# A nanobody against a bacterial rRNA methyltransferase

The binder covers a surface where a helix lies beside a strand, offering valine side chains, acidic groups and backbone available for hydrogen bonding. This surface belongs to a bacterial 23S rRNA (cytidine1920-2'-O)/16S rRNA (cytidine1409-2'-O)-methyltransferase. Every structure and every effect on binding described here is computed, not measured.

Target sequence: MAKTRVDQMLVDRGLAESRTRAQALIMAGLVFAGTRKVDKPGQTLAEDVALDVRGRDHPWVSRGGIKLAHGLDHFGWDVTDTVAIDVGSSTGGFTDVLLSRGAARVYAVDSGTNQLAWKLRQDPRVVVHEQTSARILTAAHIPEPVDLIVCDASFIGLAKVLERPMSFATPGARLLALIKPQFEAGRSEVGKGGVVRDPEVRTRVCDAVVAWLSASGWPVSGVVESPITGPEGNVEYLVAAIRD

Starting nanobody: EVQLVESGGGVVQPGRSLRLSCAASGFTISKYNMHWVRQAPGKGLEWIGNILRIGTALYNPSLKSLVTISRDDSTNTLYLQMNSLRAEDTAIYYCARSGGFKYYVGPGTDGLAYWGKGTLVTVSS

Predicted complex (target, then binder):
Amino acid sequence: MAKTRVDQMLVDRGLAESRTRAQALIMAGLVFAGTRKVDKPGQTLAEDVALDVRGRDHPWVSRGGIKLAHGLDHFGWDVTDTVAIDVGSSTGGFTDVLLSRGAARVYAVDSGTNQLAWKLRQDPRVVVHEQTSARILTAAHIPEPVDLIVCDASFIGLAKVLERPMSFATPGARLLALIKPQFEAGRSEVGKGGVVRDPEVRTRVCDAVVAWLSASGWPVSGVVESPITGPEGNVEYLVAAIRD
Amino acid sequence: EVQLVESGGGVVQPGRSLRLSCAASGFTISKYNMHWVRQAPGKGLEWIGNILRIGTALYNPSLKSLVTISRDDSTNTLYLQMNSLRAEDTAIYYCARSGGFKYYVGPGTDGLAYWGKGTLVTVSS
């Protein structure tokens, strides 16, 4: 029976976002093989062992999935049979939600390397474009029209990161994206720790994104606060739009 | 104190147009996202749309071609223009304002803290 380190196994199975996170879960006593607690991150177990992470508040490969699931539920969007781009896919929380809800194809685009969870990478509905900026996508990357764009990108404003992906959409395509005030606001408006605490700044950022989408032929259907904050505690928002 | 007073409702024939007004007092309407919501007899609340602080209007997609939201900052008044009215547009129409520290643009009404009393529109032959 082949054996693998449990911390890597958690990542491979989508139960932890990274080996560092997997090690933290194990050290916190939250990982079980059957009824037995796993207490050593480097411990090797049979590759087919049943593993459980207790106390998780979501079923997806990352907490990012909580954001998209909330947005799809709030706006009442059915993604069965859609062709989607996941902009800034990272570990693949958004991709995971889309697949679980019946998307036909997901183009997982990320500038990083080797971040997408193994189970998603192996799904035939997923086309992986790592080491690829969304800003330089071509028809070779996305050889068909898309009917859904989702975005949880960091360190860049939505107008910059979405311009190229939006060019692959057809009339009636849907967009669901995170407005992250810490990446939209001016440098002097971002407080200590990278957190935008001023509600007036958050309001102005959201208004600007809504105005930009509307002026770009993507009238906004709504904006709702994200159910979870970003990693540093930033309040974030989900914006939904439908292309004219 | 925040007050919102709707007016302009009444009985109107199908196919006609109607403009509703919402007079706001106790705050400046251009500093908040302002909303219109309706409730047909026996139905839940239906978000119609809003107008942002910056003047951009956003609409429930099912109503987008039938309504226009505007405001007059000099009179602190919000407007709802409705065209080609149908019997199913019979409802109580409310204007509403978000809470002070929450950013919200529909759909739905969960983020709306201040409401008017409503004005009844009846579309009938």

Numbering runs sequentially along each chain, with no antibody scheme. Initially, the binder's CDR2 lies mainly against the helix around target D207, while CDR3 reaches both the helix and the strand around target V223. Each mutant is built on the running best and compared with it, and its edits carry forward only if it ranks better.

## The CDR loops across helix and strand

Binder Y103 touches target T203, C206, D207, V223 and Y237 and hydrogen-bonds to D207. What does Y103→L do?

The mutant ranks better and becomes the running best. L103 touches only V223, and the pose shifts. Binder L52 gains target D207 and A211, binder K31 replaces R53 in a salt bridge to target E200, and binder L58 leaves target V210 and V220. A smaller aliphatic side chain may let the whole nanobody settle more favorably.

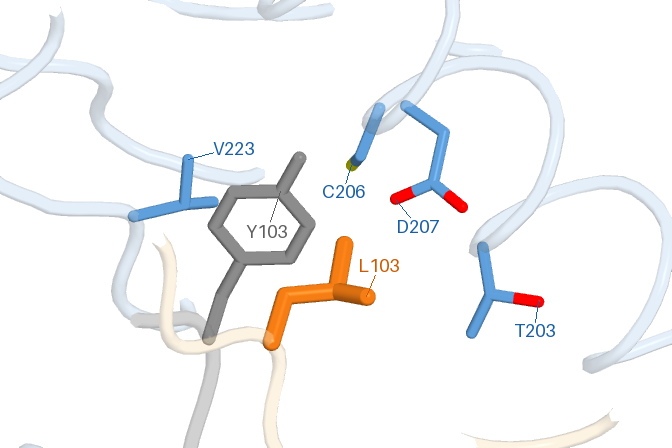
Y103→L near target T203, C206, D207 and V223, with the old binder laid onto the new pose (old side chain gray, new orange, target blue). The close-ups each come from a single predicted structure, whose polar contacts are dashed; the text goes by what most predictions agree on, which may be fewer bonds.

In this pose, binder P107 only grazes target V220. How does P107→V fare?

Predicted affinity decreases sharply, and no reliable pose emerges. Since its contact is so light, proline probably matters by restraining the shape of CDR3.

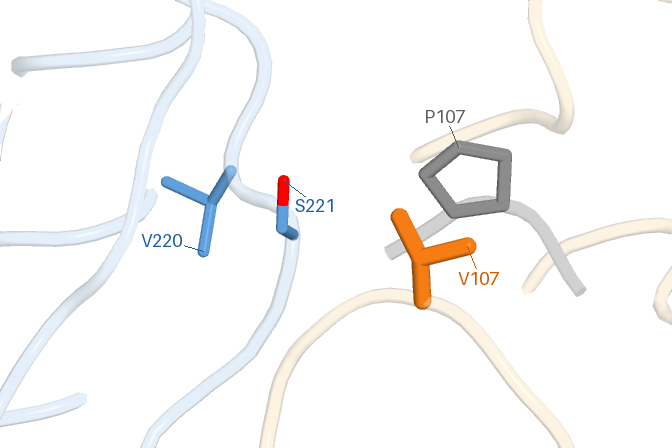
P107→V beside target V220 and S221.

Binder L58 now rests against target S214. What follows from L58→V?

This mutant ranks far worse, and its placement is uncertain. Valine is also hydrophobic, but may be too short to reach the helix.

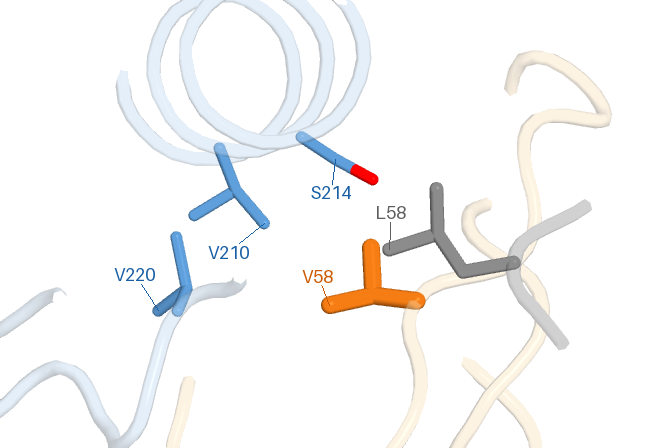
L58→V with target V210, S214 and V220.

Binder S98, at the base of CDR3, makes no lasting contact with the target. What is the effect of S98→P?

Predicted binding is improved, and the edit is kept. P98 has no steady partner either, so contacts do not explain the gain. Proline may hold the loop nearer its bound shape.

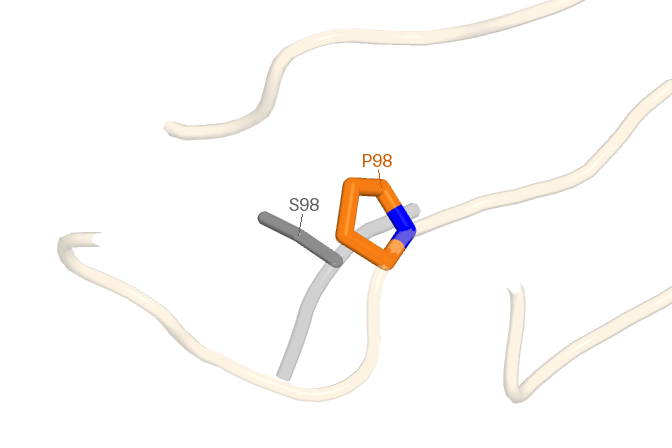
S98→P, with no target residue close enough to draw.

Binder P107 still just brushes target V220. What happens with P107→F?

The edit is predicted to diminish binding greatly, leaving no dependable pose. Neither valine nor a large aromatic ring can stand in for proline, which suggests that backbone geometry counts for more than hydrophobic surface here.

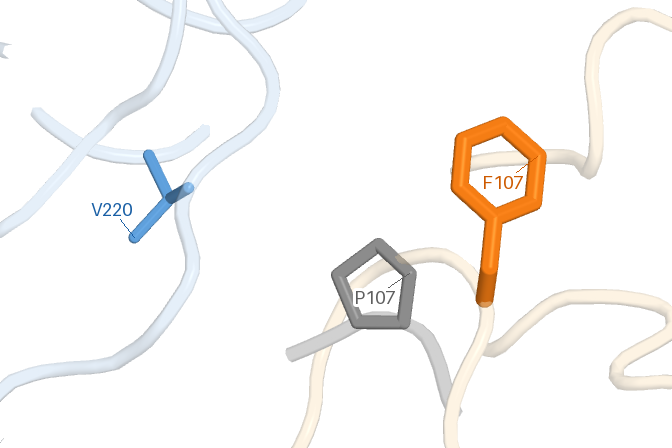
P107→F near target V220, overlaid on the earlier pose.

## The surface around target V210

Binder L52 lies against target D207, V210 and A211. Where does L52→V rank?

It ranks far worse and cannot be placed with confidence. As at position 58, leucine's extra reach may be needed to meet the helix.

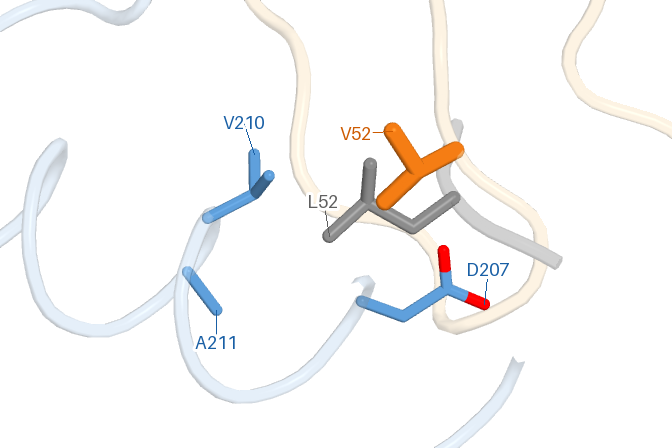
L52→V facing target D207, V210 and A211.

Binder Y104 covers target V210, V220, G222 and V223 and shares a backbone hydrogen bond with V223. With L52 still on the helix, what does L52→K + Y104→M do?

Predicted binding is greatly reduced, and the pose is unresolved. Lysine brings charge to a partly nonpolar patch, and methionine lacks tyrosine's flat ring. Either edit, or both, could be responsible.

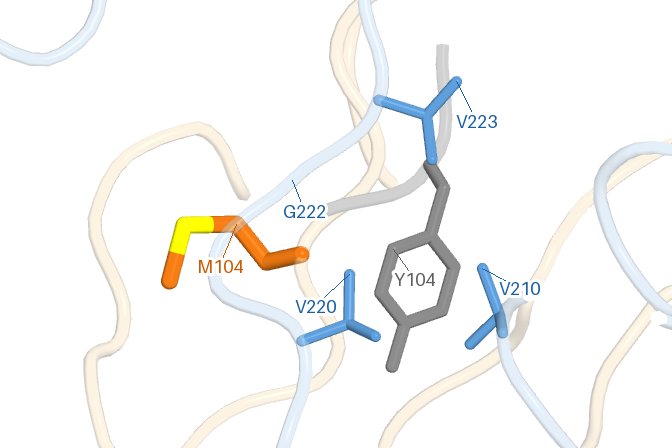
Y104→M near target V210, V220, G222 and V223, overlaid on the earlier pose.

Binder L58 touches the polar target residue S214. How does L58→N compare?

Predicted affinity decreases steeply, with no trustworthy pose. Asparagine is close to leucine in shape but polar. Together with the valine mutant, this suggests that the position needs both length and nonpolar character.

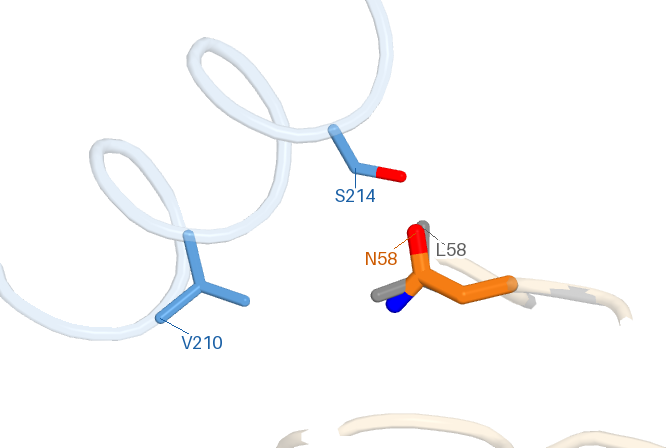
L58→N near target V210 and S214, overlaid on the earlier pose.

Binder Y104 spans from target V210 to V220, G222 and V223. What comes of Y104→V?

The mutant ranks far worse and finds no convincing placement. A small branched side chain probably cannot cover the stretch between helix and strand as the ring does.

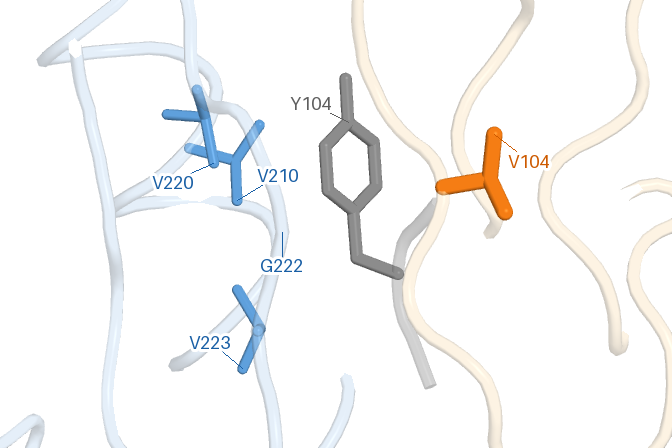
Y104→V near target V210, V220, G222 and V223, overlaid on the earlier pose.

## CDR3 and the target strand

Binder F101 has no steady target contact in the running best. What does F101→G change?

Predicted affinity increases, and G101 carries forward. It makes no steady contact itself, but binder L103 gains target E225. Removing an unused ring, or freeing the backbone, may help the loop lie along the strand.

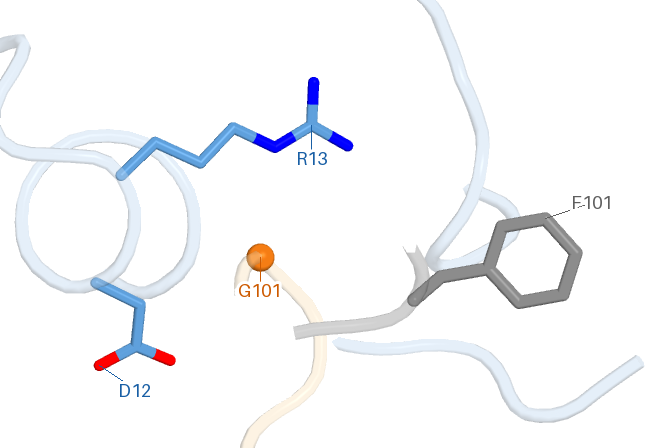
F101→G with target D12 and R13, the old binder laid onto the new pose.

Next door, binder G100 also lacks a regular partner on the target. How does G100→I turn out?

It is predicted to diminish binding severely, and no clear pose remains. Lost contacts cannot explain this. The loop may need glycine's flexibility, or may have no room for a side chain here.

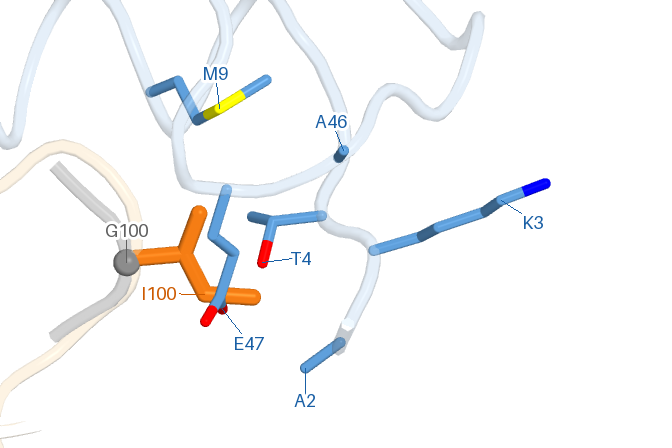
G100→I near target A2, K3, T4, M9, A46 and E47, overlaid on the earlier pose.

Binder K102 now has no stable contact, while L103 touches target V223, V224, E225 and Y237. What is the result of K102→Y + L103→I?

The pair is predicted to boost binding, and both edits join the running best. Y102 meets target H74 and V224. I103 trades E225 for C206 and adds a backbone hydrogen bond with V223, while binder L52 loses target A211. The ring may add useful packing, and β-branched isoleucine tends to favor strand geometry, but neither edit can be credited alone.

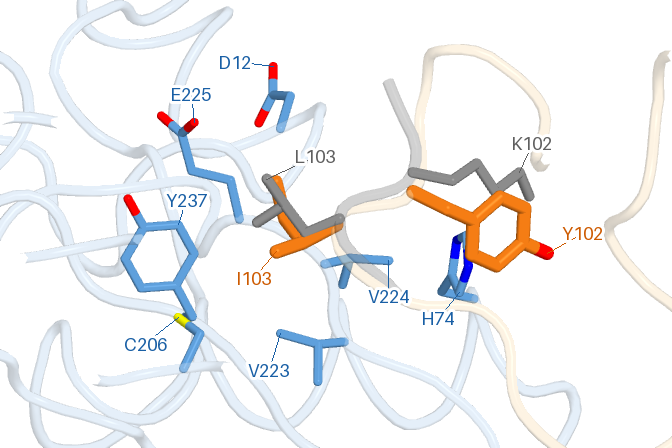
K102→Y + L103→I among target residues including H74, C206, V223, V224 and Y237.

Binder Y102 thus sits on target H74 and V224, and I103 on C206, V223, V224 and Y237. Where does Y102→G + I103→F land?

It ranks far worse, without a credible pose. Glycine removes a contacting ring, and phenylalanine may crowd the space that isoleucine fills. The two effects cannot be separated.

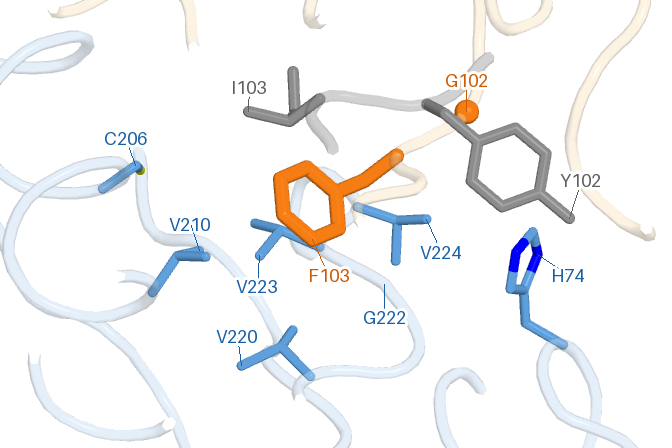
Y102→G + I103→F near target H74, C206, V223 and V224, overlaid on the earlier pose.

Besides that packing, binder I103 pairs its backbone with target V223. What does I103→Y, a return to the starting residue, do?

Predicted binding is much reduced. Tyrosine regains its original contacts, including the hydrogen bond to target D207, but loses V224 and the backbone bond to V223. The pose shifts: binder L52 and R53 stop packing against D207, and R53 loses its backbone bond there while gaining a salt bridge to target E200. The bulky ring seems to compete with CDR2 for D207, which also fits Y103→L.

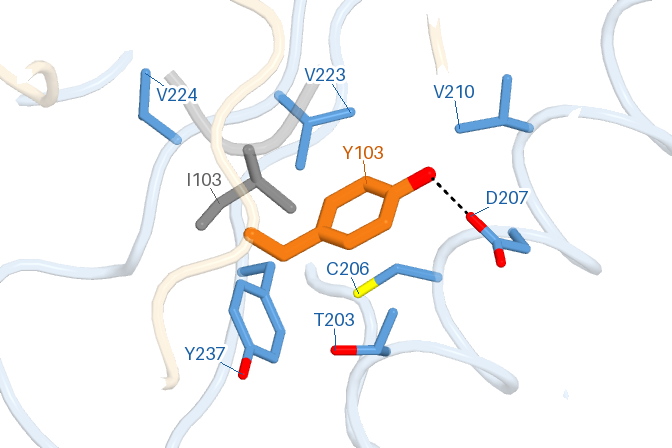
I103→Y among target residues including T203, C206, D207, V223 and Y237.

## Contacts with target D207 and V223

Binder I54 touches target R204 and D207, with a backbone hydrogen bond to D207, and binder Y104 still covers target V210, V220, G222 and V223. How does I54→W + Y104→D fare?

Predicted affinity decreases greatly, and the binder's position is undetermined. Aspartate among valines is probably costly, and tryptophan may be too large beside the helix, though this mutant isolates neither.

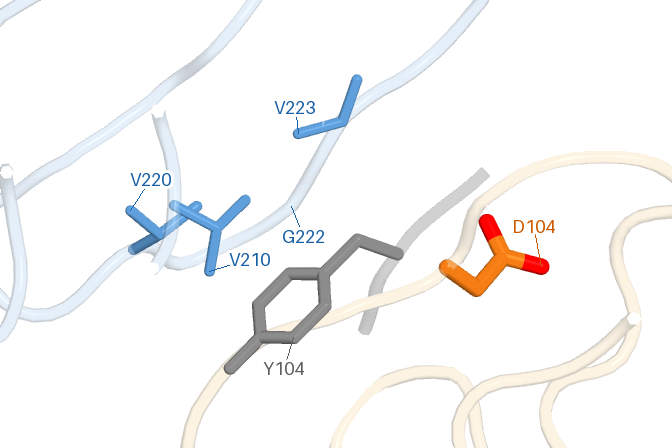
Y104→D near target V210, V220, G222 and V223, overlaid on the earlier pose.

Binder R53 lies against target T203 and D207, making a salt bridge and a backbone hydrogen bond to D207. What follows from R53→W?

The mutant ranks far worse. W53 touches target E200, T203 and R204 and keeps the backbone bond, but the salt bridge is gone. Binder K31 pairs with target E200, and binder I103 loses target V224. The new contacts apparently cannot replace a positive charge beside D207.

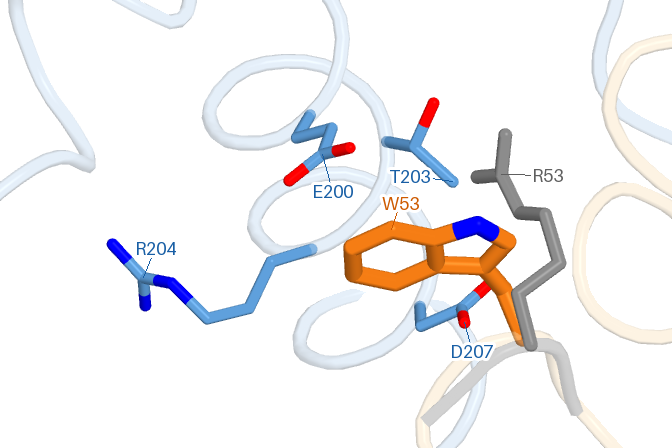
R53→W with target E200, T203, R204 and D207, the old binder laid onto the new pose.

Binder I103 contacts target C206, V223, V224 and Y237, with its backbone bonded to V223. What is the effect of I103→P?

Predicted binding is strongly reduced. P103 loses C206 and the backbone bond, and binder Y102 leaves target H74 and V224, although binder K31 gains target E200 and binder L52 regains target A211. Proline has no amide hydrogen and bends the chain, so it probably disrupts pairing with the strand.

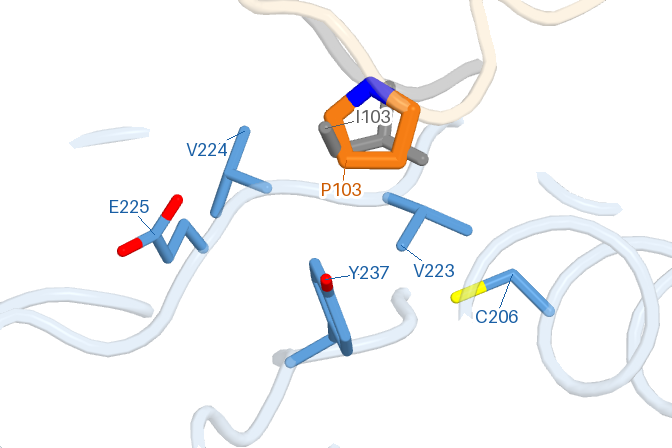
I103→P with target C206, V223, V224, E225 and Y237.

## The whole interface

The best design overall carries Y103→I (by way of leucine) together with S98→P + F101→G + K102→Y. It ranks far better than the start, and its interface is predicted with confidence.

Final sequence: EVQLVESGGGVVQPGRSLRLSCAASGFTISKYNMHWVRQAPGKGLEWIGNILRIGTALYNPSLKSLVTISRDDSTNTLYLQMNSLRAEDTAIYYCARPGGGYIYVGPGTDGLAYWGKGTLVTVSS

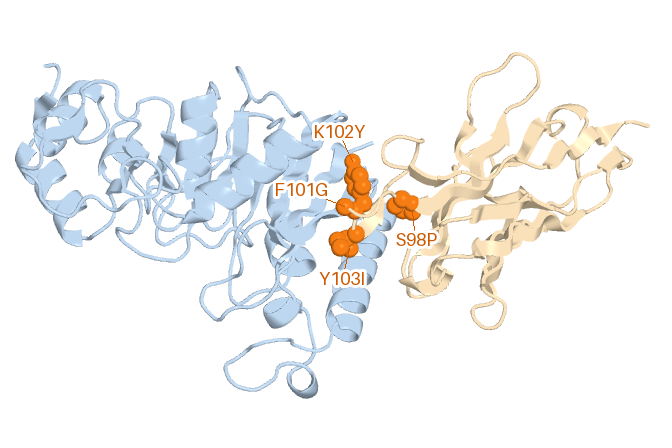
The final complex, target pale blue and binder pale orange, with side chains that differ from the start as orange spheres.

Along the target strand, the predictions favor backbone pairing supported by hydrophobic packing. Binder I103 and Y104 hydrogen-bond to the backbone of target V223, and binder G106 to that of target S221. Position 103 suits a branched aliphatic side chain, and 104 a broad ring over the target's valines. Tyrosine at 102, favored together with I103, extends the interface to target H74 and V224.

On the helix, they favor a positive charge at binder 53 facing target D207, and leucines at 52 and 58. Binder I54 also lies here, but is never edited alone. Within CDR3, prolines at 98 and 107 and glycines at 100 and 101 are preferred despite little contact, probably for the shape they give the loop.

The predictions argue against tyrosine or proline at 103, valine at 104, tryptophan at 53, shortening either leucine, making 58 polar, adding bulk at 100, and exchanging P107 for an ordinary hydrophobic residue.